Scientist: This site on a winged helix-turn-helix domain-containing protein mixes exposed hydrophobic side chains with acidic ones. How does a binder cover the greasy parts without stranding charges away from water?

The target sequence is MDYKSQIMRVIMMHPGATRAYIEKHCGGKHSSTTTHRLHEMLALGFIRREKSVIRGGKWQYKYFISDDAAGIDDAIKCHLFDNEGAEVKEISSATGIDYRIVKSRIRIMFHNGDVTRSYDHHKKLWRYSWREQEVNVSNLFNSLLRNVRGHHGESQTQETRV

The starting design, a 76-residue minibinder, is GLTPYERFKAALESPDLTDENLDELLAYRQRRAAFLDELEARGHEARKAYYAQRREELDKARPVFDAVIKRRRARQ

Predicted structure:
């Protein structure tokens, strides 16, 4: 079992676990990576943390499984349905989800085949589109809209007043 | 880019629109609506307003669909 999976199990079994508790219960021999893994998992949105005051103004973090982990992917999918070729920054702004979390999740979605991407050579970034089981629908819109887009200023294109 | 409404309207008003294309667009709108129903039911509270806004945008196209359907039925 990899170390990230061990950390997740400890937090799941012991909500509010501290970094020291997690490190101890993951065998201790991975202690040099515990802080790094926790920061990575926080950025990915799989866990959350709360400050807990101990004594004398000292504090420590307590770690919990995020209740919203699955909902992040749903919000990204929802945005991409309406917004082909979206930048991570645009998705983050529209959904309210932290930029680093969106970037991490959409990269996983790309490697899983859930989204496609194209490189924007002008802005030097990737643009993402949902790879829907409804590929025929995307082709349908492209076919019907191609003639509209190909006309020089024809009234069939909508003004941006909407 | 085009809003969902603008995209539906442009597609529905295309001179190349067939009855099969219309059925496909209707099915797509229905699938999108069902997905938003799921997200509103199970989605995190912080994002439910966002999903509702996406549904409102989807629903803007309903009158355009209705008009096109009525017009094409009148030709039969």
């Amino acid at each position: 079992m990899d170390y990230k999976s061990q950390i997740m199990r400890v937090i799941m079994m012991h909500p509010g676990a501290t970094r020291a508790y997690i490190e101890k219960h993951c065998g201790g021999k991975h202690s040099s990576t515990t802080t790094h893994r926790l920061h990575e998992m926080l950025a990915l949105g799989f866990i959350r943390r709360e400050k807990s005051v101990i004594r004398g103004g000292k504090w420590q973090y307590k770690y919990f499984i995020s209740d919203d982990a699955a909902g992040i992917d749903d919000a990204i999918k929802c945005h991409l349905f309406d917004n082909e070729g979206a930048e991570v920054k645009e998705i983050s702004s529209a959904t309210g989800i932290d930029y680093r979390i969106v970037k991490s999740r959409i990269r996983i979605m790309f490697h899983n085949g859930d989204v496609t991407r194209s490189y924007d050579h002008h802005k030097k970034l990737w643009r993402y589109s949902w790879r829907e089981q409804e590929v025929n629908v995307s082709n349908l819109f492209n076919s019907l809209l191609r003639n509209v887009r190909g006309h020089h200023g024809e009234s069939q294109t909508q003004e941006t007043r909407v | 880019g085009l809003t969902p409404y603008e995209r539906f309207k442009a597609a529905l008003e295309s001179p190349d629109l067939t009855d099969e294309n219309l059925d496909e667009l209707l099915a797509y709108r229905q699938r999108r609506a069902a997905f938003l129903d799921e997200l509103e039911a199970r989605g995190h509270e912080a994002r439910k307003a966002y999903y509702a806004q996406r549904r409102e945008e989807l629903d803007k196209a309903r009158p355009v669909f209705d008009a096109v359907i009525k017009r094409r039925r009148a030709r039969q």

Colleague: All the structures and binding outcomes here are computed, not measured. At the start, binder helix 1 and early helix 2 cover target L140, F141 and L144. The rest of helix 2 and helix 3 meet target C78 and F81, flanked by the acids D74 and D82. Each mutant is built from the running best binder and compared with it.

Scientist: Do P15->H, R32->D and Y51->I leave binding intact?

Colleague: No, predicted binding is badly impaired, and no reliable pose emerges. Binder R32 pairs with target D82 in the starting design, so aspartate may bring repulsion, though the three mutations cannot be separated.

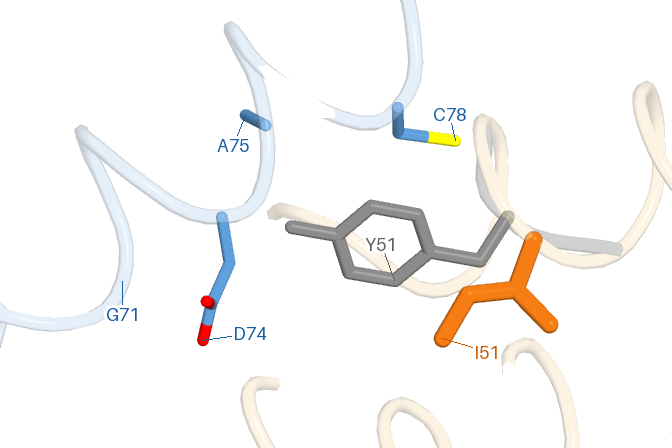
Y51->I is overlaid on the earlier pose, with the old side chain gray, the new one orange, and target G71, D74, A75 and C78 blue. Each close-up shows one of several predicted models, with close polar atoms joined by dashes; the text goes by what most predictions agree on, which may be fewer bonds.

Scientist: What do P4->R and Y51->F do to the strength of the complex?

Colleague: Nothing notable is predicted, so the starting design stays. Binder R4 adds a salt bridge to target D82, and binder F51 keeps tyrosine's contacts with target A75 and C78 while reaching D74. Extra contacts need not bring a gain.

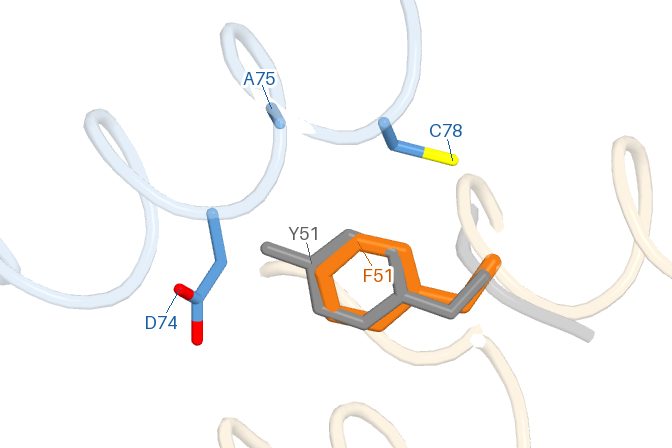
Y51->F is shown beside target D74, A75 and C78.

Scientist: Would R7->A, L39->S and R42->P be a step backward?

Colleague: Yes, modelled binding worsens greatly, with no dependable placement. The replaced side chains contact target F141, C78 and D74, and proline may also disrupt binder helix 2.

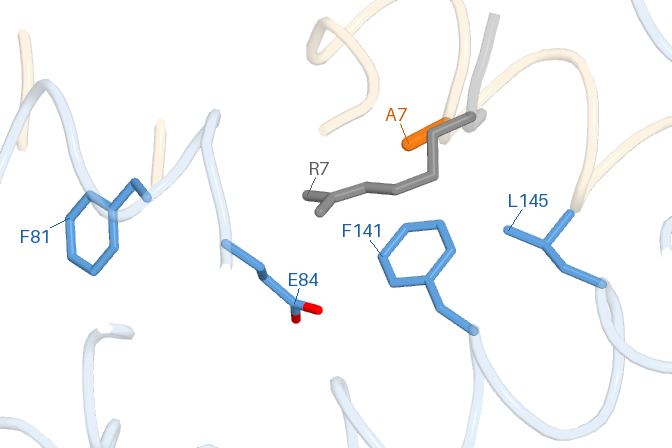
R7->A is overlaid on the earlier pose near target F81, E84, F141 and L145.

Scientist: Does binding survive D16->E, F35->K and Y50->F?

Colleague: Yes, it is predicted to improve, and all three enter the running best. The pose shifts. In helix 2, binder K35 still touches target F81, but also hydrogen-bonds to the W130 backbone and pairs with E134. Lysine's hydrocarbon stem and charged tip plausibly suit this border. Binder F50 trades a hydrogen bond to target H79 for contact with F81 and D82, while binder E16 hydrogen-bonds to target N147.

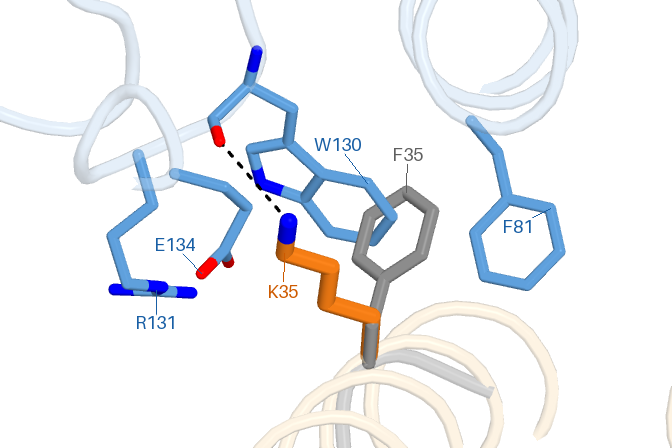
F35->K is shown with target F81, W130, R131 and E134.

Scientist: How do R29->H and R47->F affect the complex?

Colleague: They strengthen it in the model, and both are kept. Binder loop residue 47 gives up its salt bridge to target D74, but the ring retains contact with D74, A75 and C78 and reaches target L44 and G71. Broader nonpolar coverage is a likely explanation, since binder position 29 makes no lasting contact either way.

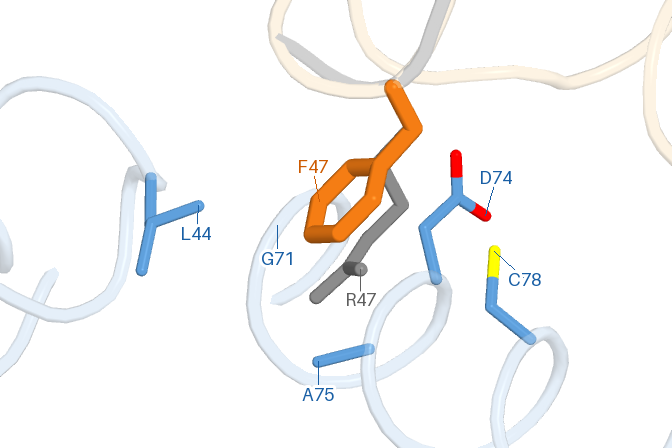
R47->F is shown with target L44, G71, D74, A75 and C78.

Scientist: Would L2->Y and Y51->F set the binder back?

Colleague: Yes, predicted binding worsens. Binder Y2 settles against target L145, but position 51 loses a hydrogen bond to target D74. The starting design lacks that bond, which may explain why Y51->F is tolerated there.

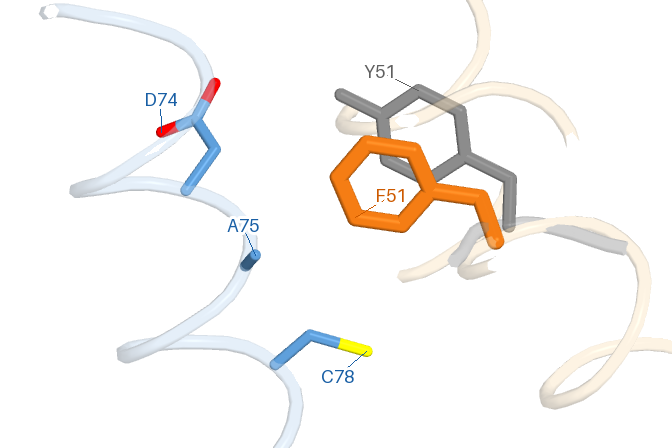
Y51->F is shown against target D74, A75 and C78.

Scientist: Does L2->Y with P63->V preserve binding?

Colleague: Yes, it improves computed binding, and both join the running best. Where leucine only grazes target L145, the larger binder Y2 rests on L145 and H151. Binder position 63, in helix 3, has no steady contact, but replacing proline may help the helix, so neither mutation earns sole credit.

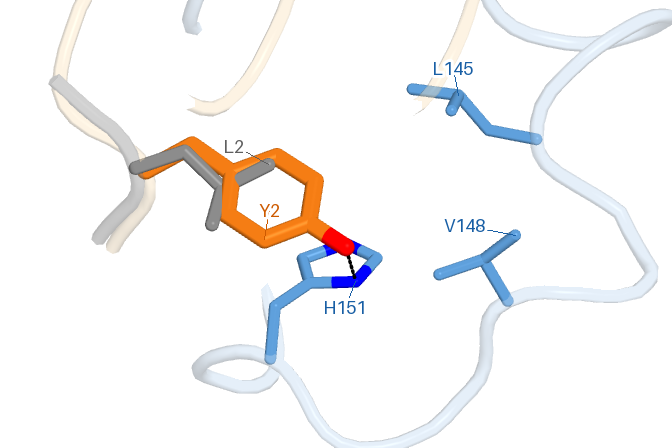
L2->Y is shown near target L145, V148 and H151.

Scientist: What happens to binding strength with E16->S and F47->R?

Colleague: It drops sharply in the prediction. Binder S16 loses glutamate's glancing contacts. Binder R47 regains the bridge to target D74 but leaves target L44, and the pose shifts. That fits ring packing mattering more here than charge pairing.

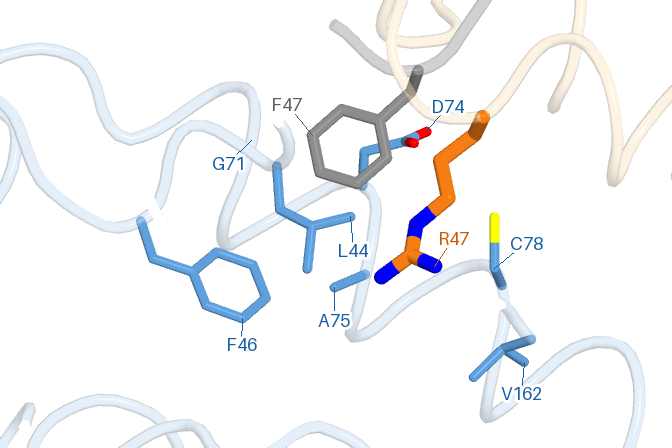
F47->R is shown with target L44, D74, A75 and C78.

Scientist: Would F8->Y, R31->E and R54->M lose ground?

Colleague: Yes, predicted binding is far worse. Binder Y8 still meets target F141, but the salt bridges from binder R31 to target E134 and binder R54 to target D82 vanish as the pose moves. These acids probably favor positive partners.

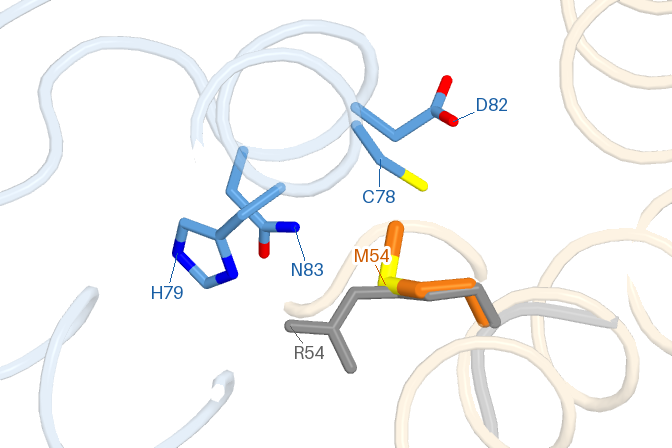
R54->M is shown beside target C78, H79, D82 and N83.

Scientist: Do S14->A, Y28->T and K35->M leave binding intact?

Colleague: No, they severely impair it in the model, and the binder shifts. Binder A14 lacks serine's hydrogen bond to the target L144 backbone. The smaller binder T28 loses target E134 and F141, and neutral binder M35 cannot keep lysine's bridges to target E84 and E134.

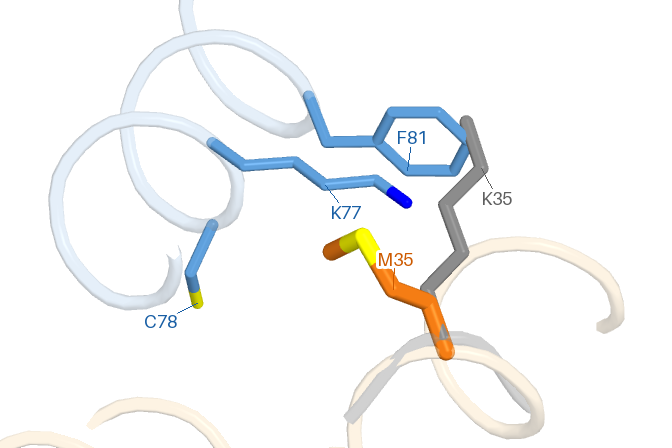
K35->M is shown with target K77, C78 and F81.

Scientist: What do F8->Y, L36->S and L58->V do to the complex?

Colleague: They are predicted to weaken it greatly, leaving its arrangement uncertain. Binder F8 and L36 normally touch target F141 and F81, respectively, and hydroxyls may suit those nonpolar surfaces poorly.

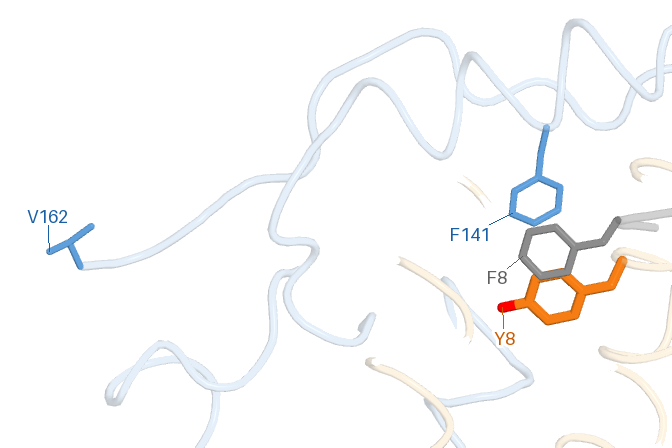
F8->Y is shown near target F141 and V162.

Scientist: Are N21->D, R31->K and L36->Q a step backward?

Colleague: Yes, a large one for computed binding, with no trustworthy pose. Binder D21 would put charge beside target L140 and L144, and binder Q36 an amide beside target F81. Either could be costly, even though binder K31 stays positive.

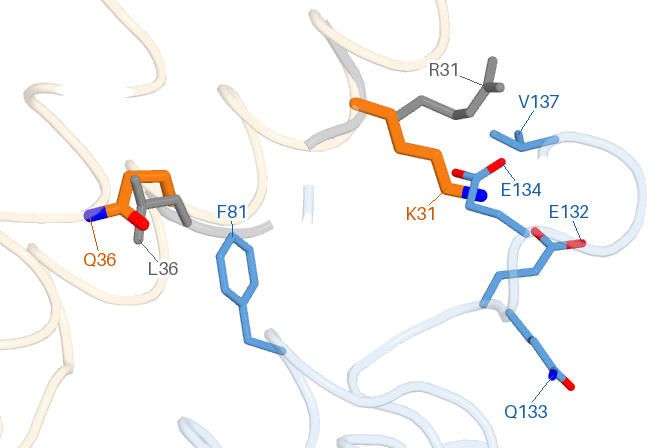
R31->K and L36->Q are overlaid on the earlier pose near target F81, E134 and V137.

Scientist: Does binding hold with A10->M and L36->Y?

Colleague: No, it is predicted to suffer. Binder M10 reaches target V148, while position 36 leaves target F81 for C78 and a hydrogen bond to D82. The pose shifts, perhaps because tyrosine is too bulky for leucine's place.

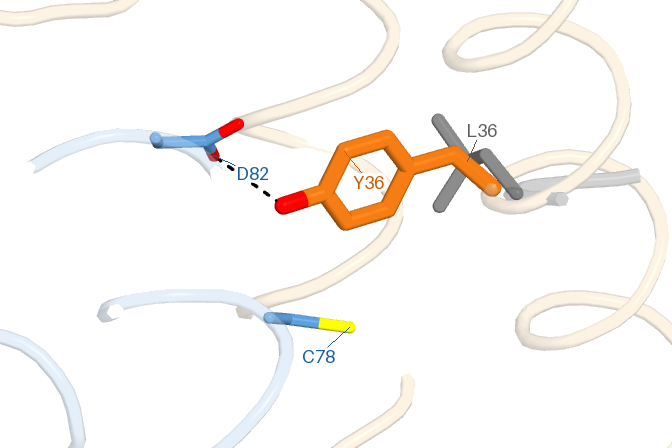
L36->Y is shown with target C78 and D82.

Scientist: How do A11->F and E16->Q change binding strength?

Colleague: They weaken it greatly in the model. Binder A11 sits against target F141 and L144, whereas the ring meets L140 and L144 in a shifted pose, with binder R7 and F8 pulled off target F141. Crowding is plausible, though binder Q16 also loses light contacts.

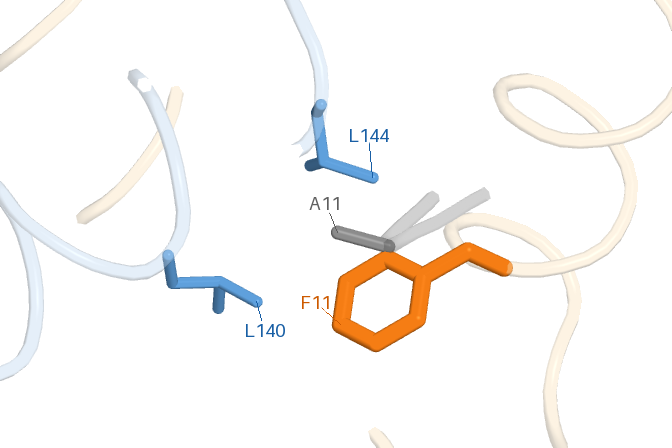
A11->F is shown beside target L140 and L144.

Scientist: Would R42->H and R54->K be a setback?

Colleague: Yes, predicted binding is much worse. Yet binder K54 keeps arginine's contacts with target F81 and D82, and binder H42 removes a like-charge approach to target R131. Some neighboring contacts disappear, but the contacts do not readily explain so large a loss.

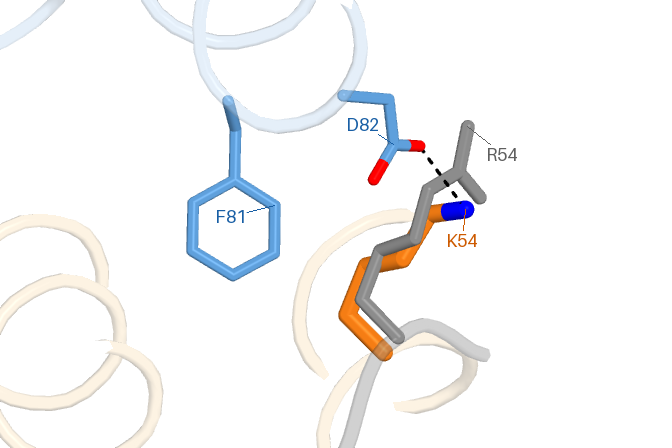
R54->K is shown with target F81 and D82.

Scientist: Do P4->V, F8->L and F50->H preserve binding?

Colleague: No, computed binding falls steeply. In an altered pose, binder V4 finds target F81 and binder L8 retains target F141. Binder H50, however, merely brushes target C78, where phenylalanine covers C78, F81 and D82. Histidine may be too polar there.

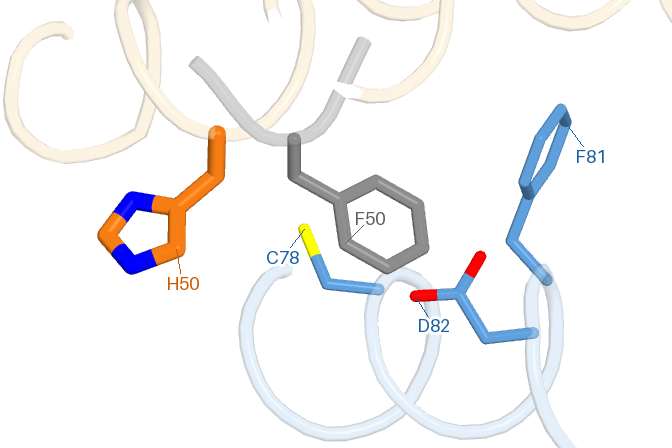
F50->H is shown with target C78, F81 and D82.

Scientist: What do Y2->L and Y28->L do to the strength of the complex?

Colleague: They are expected to weaken it greatly. Binder position 2 releases target L145 and H151, position 28 exchanges target E134 for S138, and the pose moves. The rings' reach may help hold the binder in register.

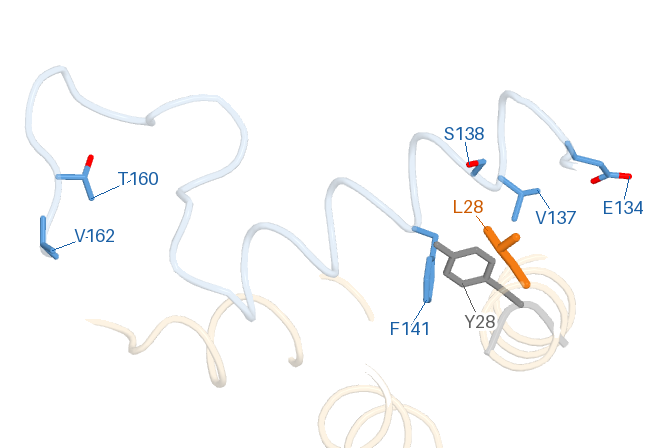
Y28->L is shown near target E134, V137, S138 and F141.

Scientist: Which design is best overall?

Colleague: The one carrying L2->Y, D16->E, R29->H, F35->K, R47->F, Y50->F and P63->V. It is predicted to bind far better than the start, with a confidently modelled interface.

Its sequence is GYTPYERFKAALESPELTDENLDELLAYHQRRAAKLDELEARGHEAFKAFYAQRREELDKARVVFDAVIKRRRARQ

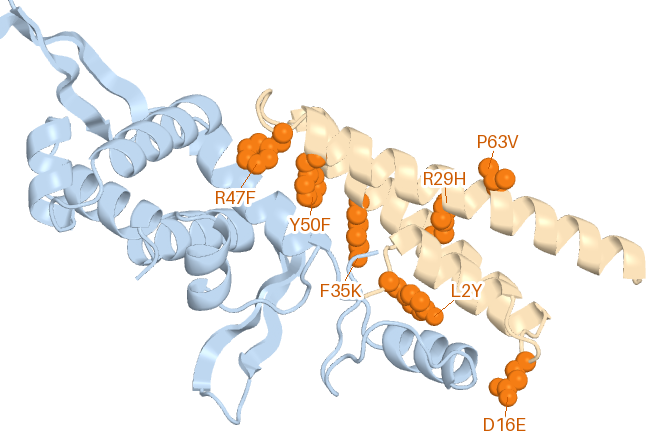
The whole final complex shows the target in pale blue, the binder in pale orange, and side chains that differ from the start as orange spheres.

Scientist: So what does this target want from a binder?

Colleague: The predictions favor covering both hydrophobic patches, although the mutations come in groups, so individual preferences are inferences. Around target F141, L144 and L145, they favor aromatics at binder positions 2, 8 and 28, a small residue at 11 and a hydrogen-bonding serine at 14. Across target L44, C78 and F81, they favor leucines at binder 36 and 39 and phenylalanines at 47 and 50.

At the acidic rim, they favor binder R31 and K35 toward target E134, binder R54 toward target D82, and the binder Y51 hydroxyl toward target D74. They argue against removing or reversing those charges, adding bulk at binder 11 or 36, putting polar groups in place of the nonpolar anchors, and assuming that lysine can stand in for arginine.